# Designing a minibinder against LYR motif-containing protein 2

The target was LYR motif-containing protein 2 from Protostomia.

Target sequence: MSKLPKAALSLKQFMLRQEVLKLYREIFRTIRQVPDKHSQMELKAWARHDFETNRQQCDEVAIKMLIQHGRRSLTELKTSLQLSEVNGEKK

Its binding site was a largely helical surface mixing hydrophobic and charged side chains. An 86-residue minibinder met it mainly through its first two helices.

Starting binder: SLFKILLFYLEEQIKILTKILKNVDDSDDDDEIQQAIDEAEFYVDIAEQFVEQSDESEANKELIRFLIKAIKALVKKIKEKLKKKQ

This is the structural model for those sequences.
Amino acid sequence: MSKLPKAALSLKQFMLRQEVLKLYREIFRTIRQVPDKHSQMELKAWARHDFETNRQQCDEVAIKMLIQHGRRSLTELKTSLQLSEVNGEKK
Amino acid sequence: SLFKILLFYLEEQIKILTKILKNVDDSDDDDEIQQAIDEAEFYVDIAEQFVEQSDESEANKELIRFLIKAIKALVKKIKEKLKKKQ
Repeated sequence: MSKLPKAALSLKQFMLRQEVLKLYREIFRTIRQVPDKHSQMELKAWARHDFETNRQQCDEVAIKMLIQHGRRSLTELKTSLQLSEVNGEKK
Repeated sequence: SLFKILLFYLEEQIKILTKILKNVDDSDDDDEIQQAIDEAEFYVDIAEQFVEQSDESEANKELIRFLIKAIKALVKKIKEKLKKKQ
């Protein structure tokens, strides 16, 4: 059926989608700490595109996979920022 | 209930967007404003799905539709002001 409706919204789905939103907020907050402004701009553009592409996802398995990927990316970014500060990068 | 939870978050978006609209010309943090727009549109997407697919009463659906319309109007005004600043 080419006109099947999207899956009905459940409380569990709603809460998972809120977790995606919270994760993107933390990613954006972390990106603002990137000292190189060109890199910061590119990361923000990438993160916005990723958020816009995935914000309507309603499948629980897909949402959980997005959360796992996003948390890994956030951890990698935070680690990179800490290494940059240890090496004396200031701006 | 899901209706009451959604109602709460839609009303919160309206409060946030109204405050932003009052201050957008004086703000130097356009990224924060854009993030607020992104969050509001996120909840609009959820609310539109709720109205389309839920078996909630028509009166409650109309309330959600009203809030969606209000949020979209606020977002439009904020985007217009951002464009003038830039």

All structures and binding outcomes described here came from computation, not experiment. Each trial made substitutions in the parent, meaning the best binder so far. Residues belong to the binder unless marked as the target's.

## 1. Phenylalanine 8 to lysine, tyrosine 43 to glutamine

Phe8, in helix 1, had no stable target contact. Tyr43, in helix 2, lay against target Phe14 and Leu21 and hydrogen-bonded to target Gln18. The substitutions greatly improved predicted affinity, and the variant became the parent.

Gln43 kept the contacts with target Gln18 and Leu21, Leu6 now reached target Phe14, and Lys8 found no partner. A smaller polar residue may have fitted position 43 better, though neither substitution was tested alone.

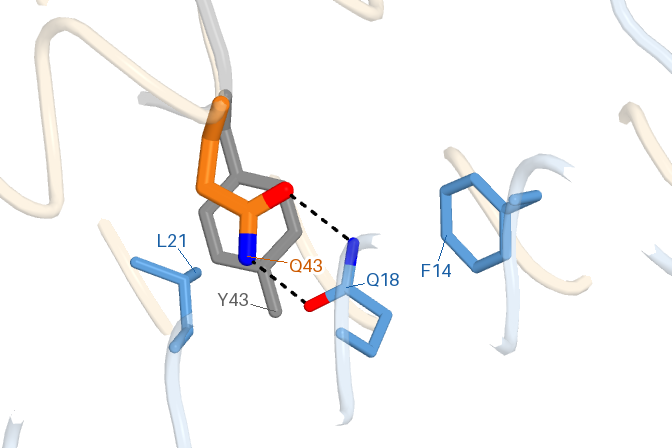
Tyrosine 43 to glutamine, with the old side chain gray, the new one orange, and target Phe14, Gln18 and Leu21 blue. These views use one predicted model apiece and draw its polar contacts as dashes; some don't hold up in repeat predictions, and the text doesn't count them.

## 2. Glutamine 34 to tyrosine, glutamate 52 to isoleucine

In helix 2, Gln34 rested against target Arg48, and Glu52 formed a salt bridge with target Lys6. The variant was predicted to perform worse than the parent and was discarded.

Tyr34 still touched target Arg48, but Ile52 contacted nothing steadily, and Asp29 lost its bridge to target Arg32. Poorer charge pairing was a possible cause.

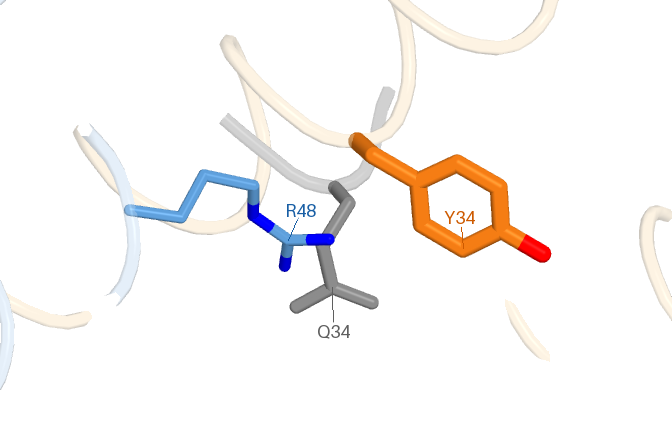
Glutamine 34 to tyrosine, beside target Arg48.

## 3. Phenylalanine 42 to leucine, glutamine 53 to aspartate

Phe42, midway along helix 2, sat among target Arg17, Val20, Leu21, Phe51 and Arg55. Gln53, at that helix's end, hydrogen-bonded to the backbone of target Leu9. The prediction was reduced binding, so the parent stayed.

Leu42 reached only target Leu21 and Phe51, and Asp53 lost the hydrogen bond. An underfilled pocket, the missing bond or both could have been responsible.

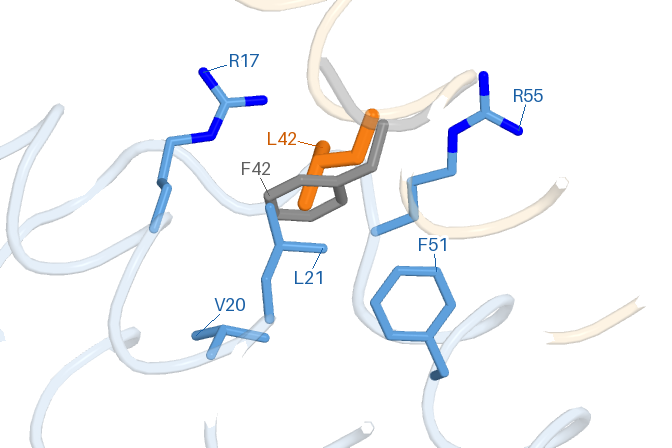
Phenylalanine 42 to leucine, among target Arg17, Val20, Leu21, Phe51 and Arg55.

## 4. Glutamate 41 to leucine, phenylalanine 42 to tyrosine

Glu41, next to the pocket-filling Phe42, paired with target Arg55 while lying near the like-charged target Glu52. Given these substitutions, modelled binding dropped sharply, and the parent was kept.

Tyr42 retained the old ring's contacts, but Leu41 only grazed target Arg55, and Asp38 stopped packing against target Arg48. The lost salt bridge may have contributed, but the two substitutions' effects could not be separated.

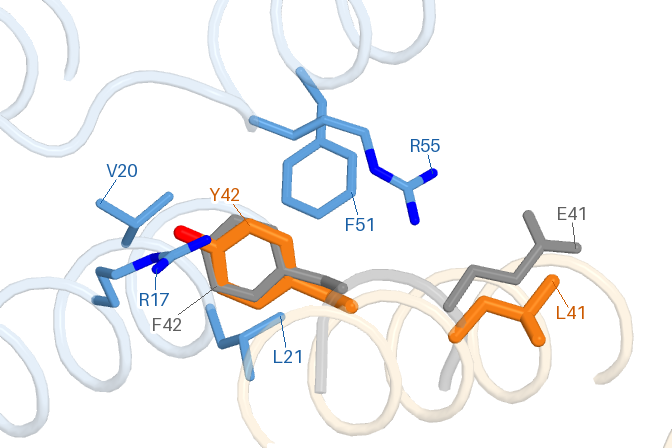
Glutamate 41 to leucine and phenylalanine 42 to tyrosine, with target Arg17, Val20, Leu21, Phe51 and Arg55.

## 5. Glutamate 32 to isoleucine, phenylalanine 42 to tyrosine

Glu32, early in helix 2, formed a salt bridge with target Arg32, while Phe42 occupied its pocket. With both replaced, binding was expected to be much reduced, and the variant was dropped.

The binder could not be placed reliably, leaving no new contacts to interpret. Isoleucine's inability to pair with arginine was one possible factor.

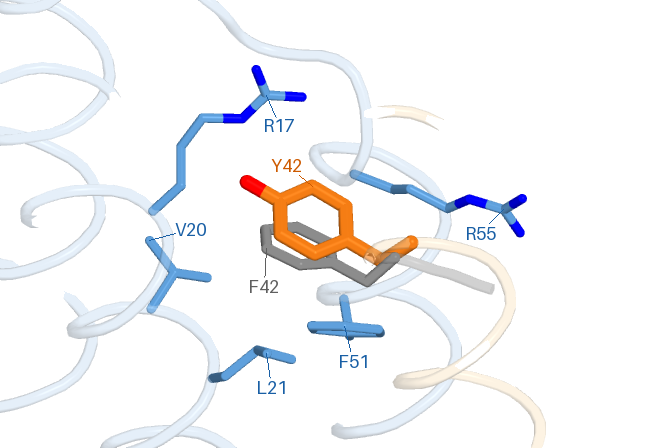
Phenylalanine 42 to tyrosine, overlaid on the parent's pose with target Arg17, Val20, Leu21, Phe51 and Arg55.

## 6. Leucine 6 to proline, phenylalanine 42 to tyrosine

Leu6, in helix 1, touched target Phe14, and Phe42 sat in the same pocket. This pair improved predicted affinity and was carried forward.

Tyr42 kept the ring's packing and added a hydrogen bond to target Arg17. Pro6 touched target Leu11 and Phe14, Ile5 gained target Leu11, and Tyr9 gained target Met15, while Leu2 lost contacts. Proline often disturbs helices and here may have reseated helix 1 favorably. Since Tyr42 had also appeared in two much poorer variants, its value seemed to depend on the accompanying substitution.

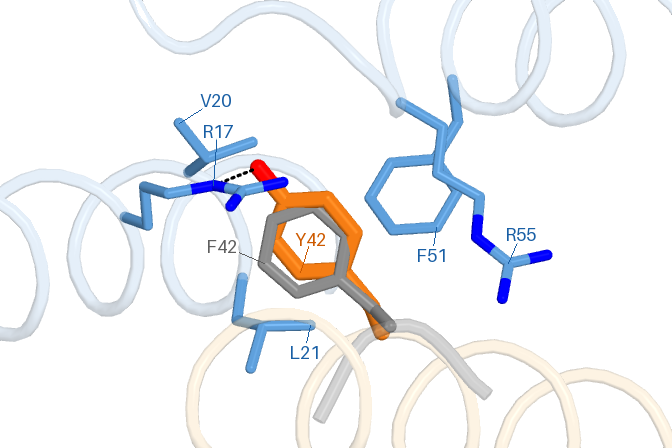
Phenylalanine 42 to tyrosine, among target Arg17, Val20, Leu21, Phe51 and Arg55.

## 7. Aspartate 29 to alanine, aspartate 38 to lysine

Asp29, in a loop, paired with target Arg32. Asp38, in helix 2, bridged to target Arg48, hydrogen-bonded to target Tyr24 and touched target Phe51, close to target Glu52. The variant was predicted to perform far worse than the parent and was set aside.

No dependable binding geometry emerged. Both salt-bridging acids were gone, and Lys38 may have been repelled by target Arg48 despite the nearby glutamate.

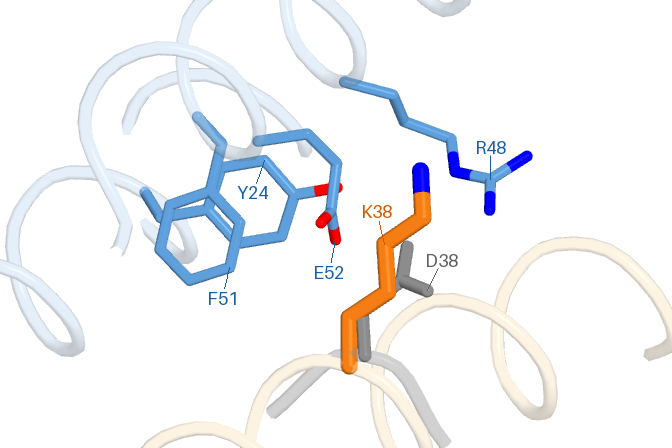
Aspartate 38 to lysine, overlaid on the parent's pose with target Tyr24, Arg48, Phe51 and Glu52.

## 8. Aspartate 29 to glutamate, isoleucine 46 to asparagine

Asp29 bridged to target Arg32, and Ile46, in helix 2, lay against target Phe14, Arg17 and Leu21. The prediction was essentially unchanged binding, and the parent remained.

Glu29 had no lasting contact. Asn46 touched target Phe14 and Arg17, hydrogen-bonding to the former's backbone and to the arginine, which lost its bond to Tyr42. Gains and losses may have cancelled.

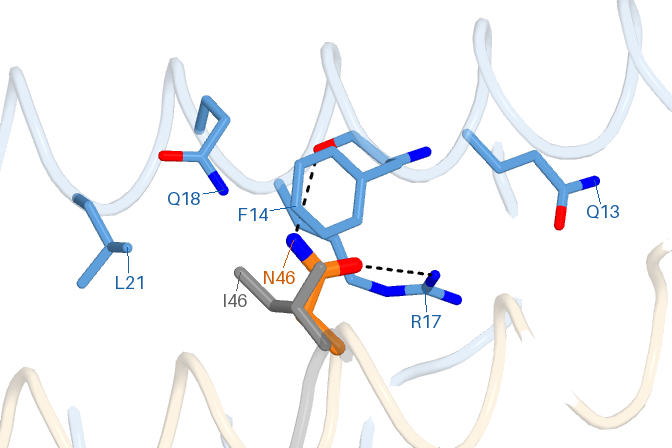
Isoleucine 46 to asparagine, with target Gln13, Phe14, Arg17, Gln18 and Leu21.

## 9. Glutamate 41 to lysine, phenylalanine 50 to tryptophan

In this parent Glu41 only brushed target Arg55, while Phe50, late in helix 2, contacted target Ser10, Leu11 and Phe14. Computed binding dropped, and neither substitution was kept.

Lys41 made no stable contact, and Trp50 lost target Leu11. A positive charge near an arginine, or a ring too bulky for this patch, might have explained the decline.

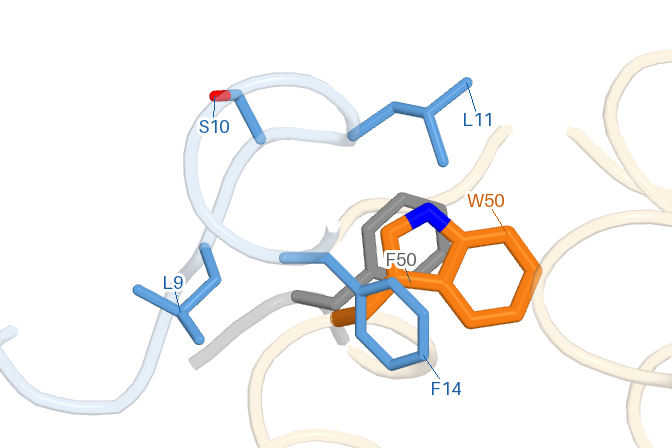
Phenylalanine 50 to tryptophan, with target Leu9, Ser10, Leu11 and Phe14.

## 10. Tyrosine 42 to phenylalanine, glutamine 43 to tyrosine

Tyr42 filled its pocket and hydrogen-bonded to target Arg17. Gln43 bonded to target Gln18 and touched target Leu21. With both starting residues restored, binding was expected to be greatly reduced, so the parent stood.

The complex was too uncertain to inspect. Losing the hydroxyl at 42 or adding bulk at 43 could have mattered, the latter agreeing with trial 1.

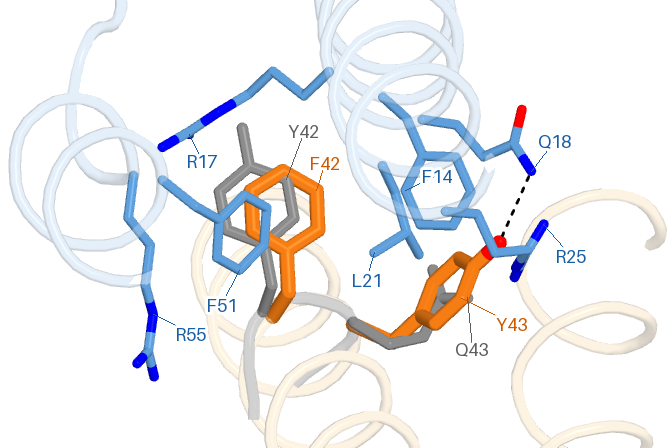
Tyrosine 42 to phenylalanine and glutamine 43 to tyrosine, with target residues including Phe14, Arg17, Gln18 and Leu21.

## 11. Glutamine 43 to phenylalanine

Gln43, which contacted target Gln18 and Leu21, was replaced alone. The substitution greatly weakened predicted affinity and was rejected.

Again there was no trustworthy pose, but the effect now belonged to one position. Phenylalanine could not supply glutamine's hydrogen bond. Because tyrosine had made such a bond yet also appeared in poorer designs, ring bulk probably mattered too.

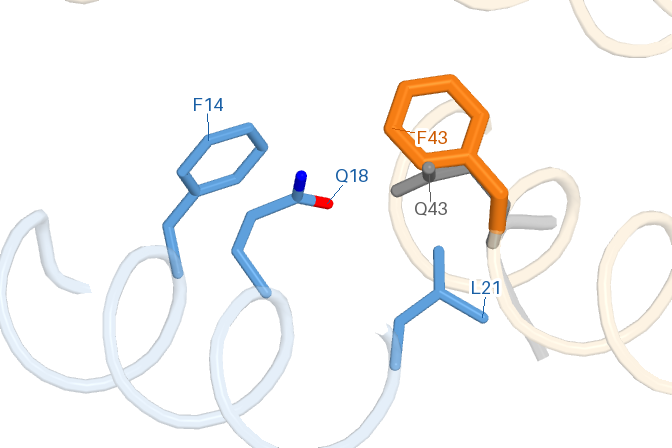
Glutamine 43 to phenylalanine, with target Phe14, Gln18 and Leu21.

## 12. Glutamate 39 to isoleucine

Glu39, in helix 2, lay against target Leu21, Tyr24 and Arg25, forming a salt bridge with the arginine. The variant was predicted to perform better than the parent and replaced it.

Ile39 kept that packing without the bridge. Asp29 and Glu32 took over from Asp31 in pairing with target Lys44, and Gln35 bonded to the backbone of target Tyr24. This partly hydrophobic patch apparently suited a branched nonpolar residue better than a charged one.

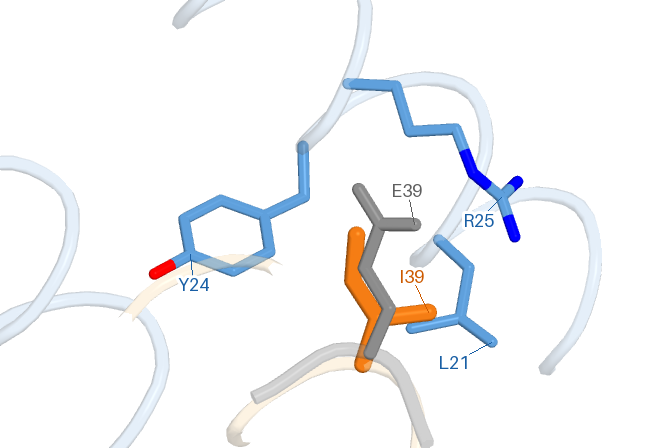
Glutamate 39 to isoleucine, with target Leu21, Tyr24 and Arg25.

## 13. Serine 54 to alanine

Ser54, in the loop after helix 2, made glancing contact with target Lys6 and Ser10. The prediction was no appreciable effect on binding, and the parent was retained.

Ala54 still grazed target Ser10, while Asp55 lost contact with target Lys6. The serine hydroxyl probably contributed little at this edge.

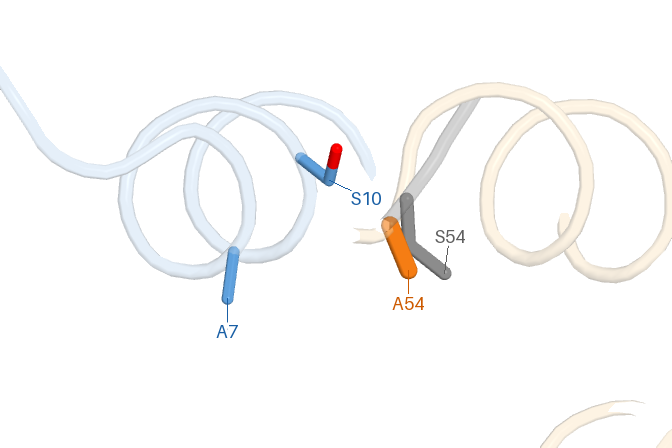
Serine 54 to alanine, beside target Ala7 and Ser10.

## 14. Glutamate 32 to aspartate, aspartate 38 to glutamine

Glu32 touched target Phe28 and bridged to target Arg32 and Lys44. Asp38 engaged target Tyr24, Arg48 and Phe51. Modelled binding fell steeply, and the variant was discarded.

Asp32 kept the salt bridges but lost the packing, and Gln38 merely skimmed target Arg48 and Glu52. Losing the acid at 38 was a plausible cause, though the shorter side chain at 32 may have shared responsibility.

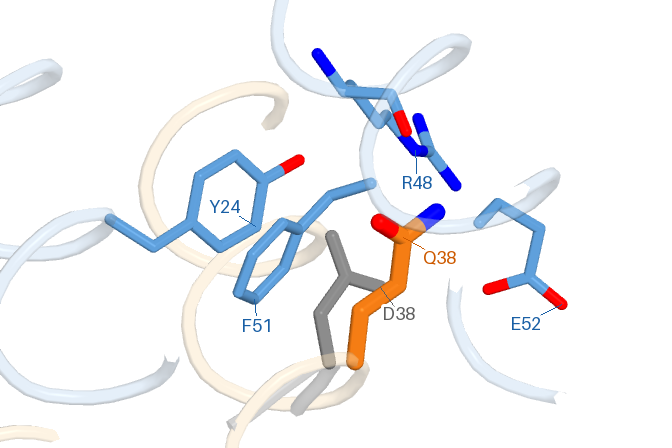
Aspartate 38 to glutamine, with target Tyr24, Arg48, Phe51 and Glu52.

## 15. Glutamine 35 to tryptophan, glutamate 52 to aspartate

Gln35, in helix 2, rested on target Tyr24 and Phe28 and hydrogen-bonded to the tyrosine's backbone. Glu52 had no regular partner in this parent. With both replaced, binding was expected to be much weaker, so the parent stayed.

Trp35 additionally reached target Arg48 but lost the backbone bond, and Asp38 lost its hydrogen bond to target Tyr24. Asp52 had no steady contact, suggesting, without proving, that the large ring had disrupted these polar interactions.

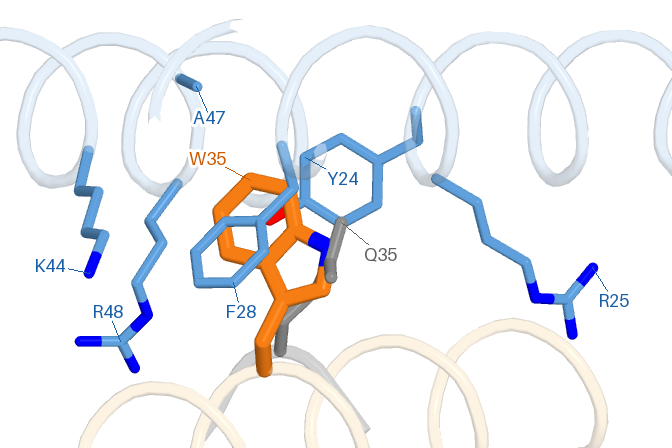
Glutamine 35 to tryptophan, with target residues including Tyr24, Phe28, Lys44 and Arg48.

## 16. Aspartate 38 to threonine, tyrosine 42 to leucine

Asp38 contacted target Tyr24, Arg48 and Phe51, while Tyr42 filled the adjoining pocket and bonded to target Arg17. The prediction was strongly reduced binding, and neither substitution was adopted.

Thr38 touched only target Tyr24, and Leu42 only target Leu21 and Arg55. The missing charge and the missing ring probably both counted, consistent with earlier trials at these positions.

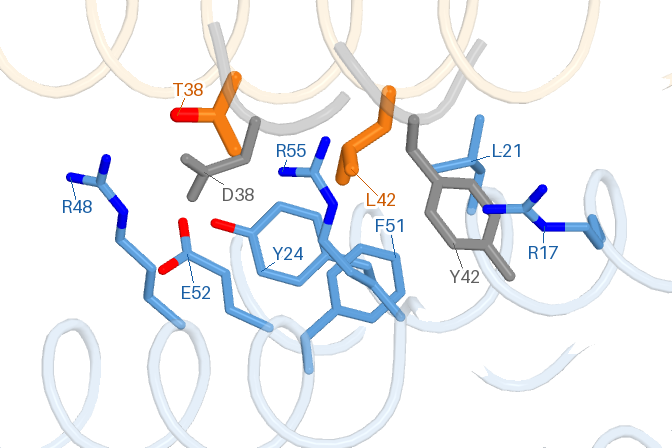
Aspartate 38 to threonine and tyrosine 42 to leucine, with target residues including Arg17, Leu21, Tyr24, Arg48 and Arg55.

## What the target wants from a binder

The best design came from trial 12 and was predicted to bind far better than the start, with a confidently modelled interface. Its new residues were Pro6, Lys8, Ile39, Tyr42 and Gln43.

Final binder: SLFKIPLKYLEEQIKILTKILKNVDDSDDDDEIQQAIDIAEYQVDIAEQFVEQSDESEANKELIRFLIKAIKALVKKIKEKLKKKQ

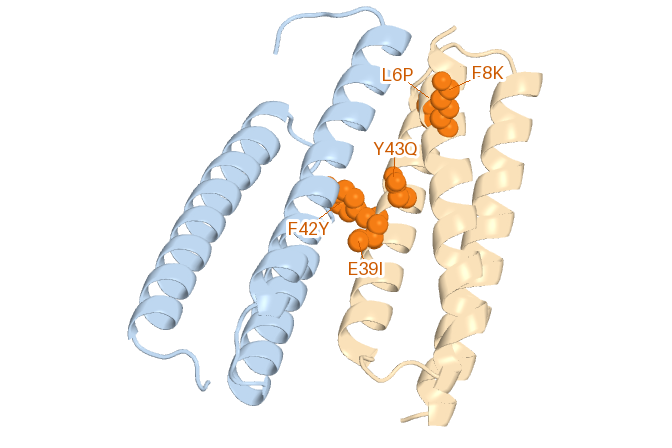
The final complex, with the target pale blue, the binder pale orange, and side chains that differ from the start as orange spheres.

Helix 2 carried most of the interface. Around target Leu21, the predictions favored nonpolar isoleucine at 39, an aromatic ring at 42, and glutamine at 43 bonding to target Gln18. Toward the helix's start, they favored Gln35 against target Tyr24, Asp38 facing target Arg48, and Glu32 reaching target Arg32 and Lys44. Pro6 and Phe50 covered the patch around target Phe14, and tyrosine at 42 came out ahead only alongside Pro6.

The predictions argued against aromatic residues at 43, leucine at 42, tryptophan at 35 or 50, and removing the acids at 32, 38 or 41. Of these preferences, only those at 39 and 43 rested on single substitutions, so the others remained less certain.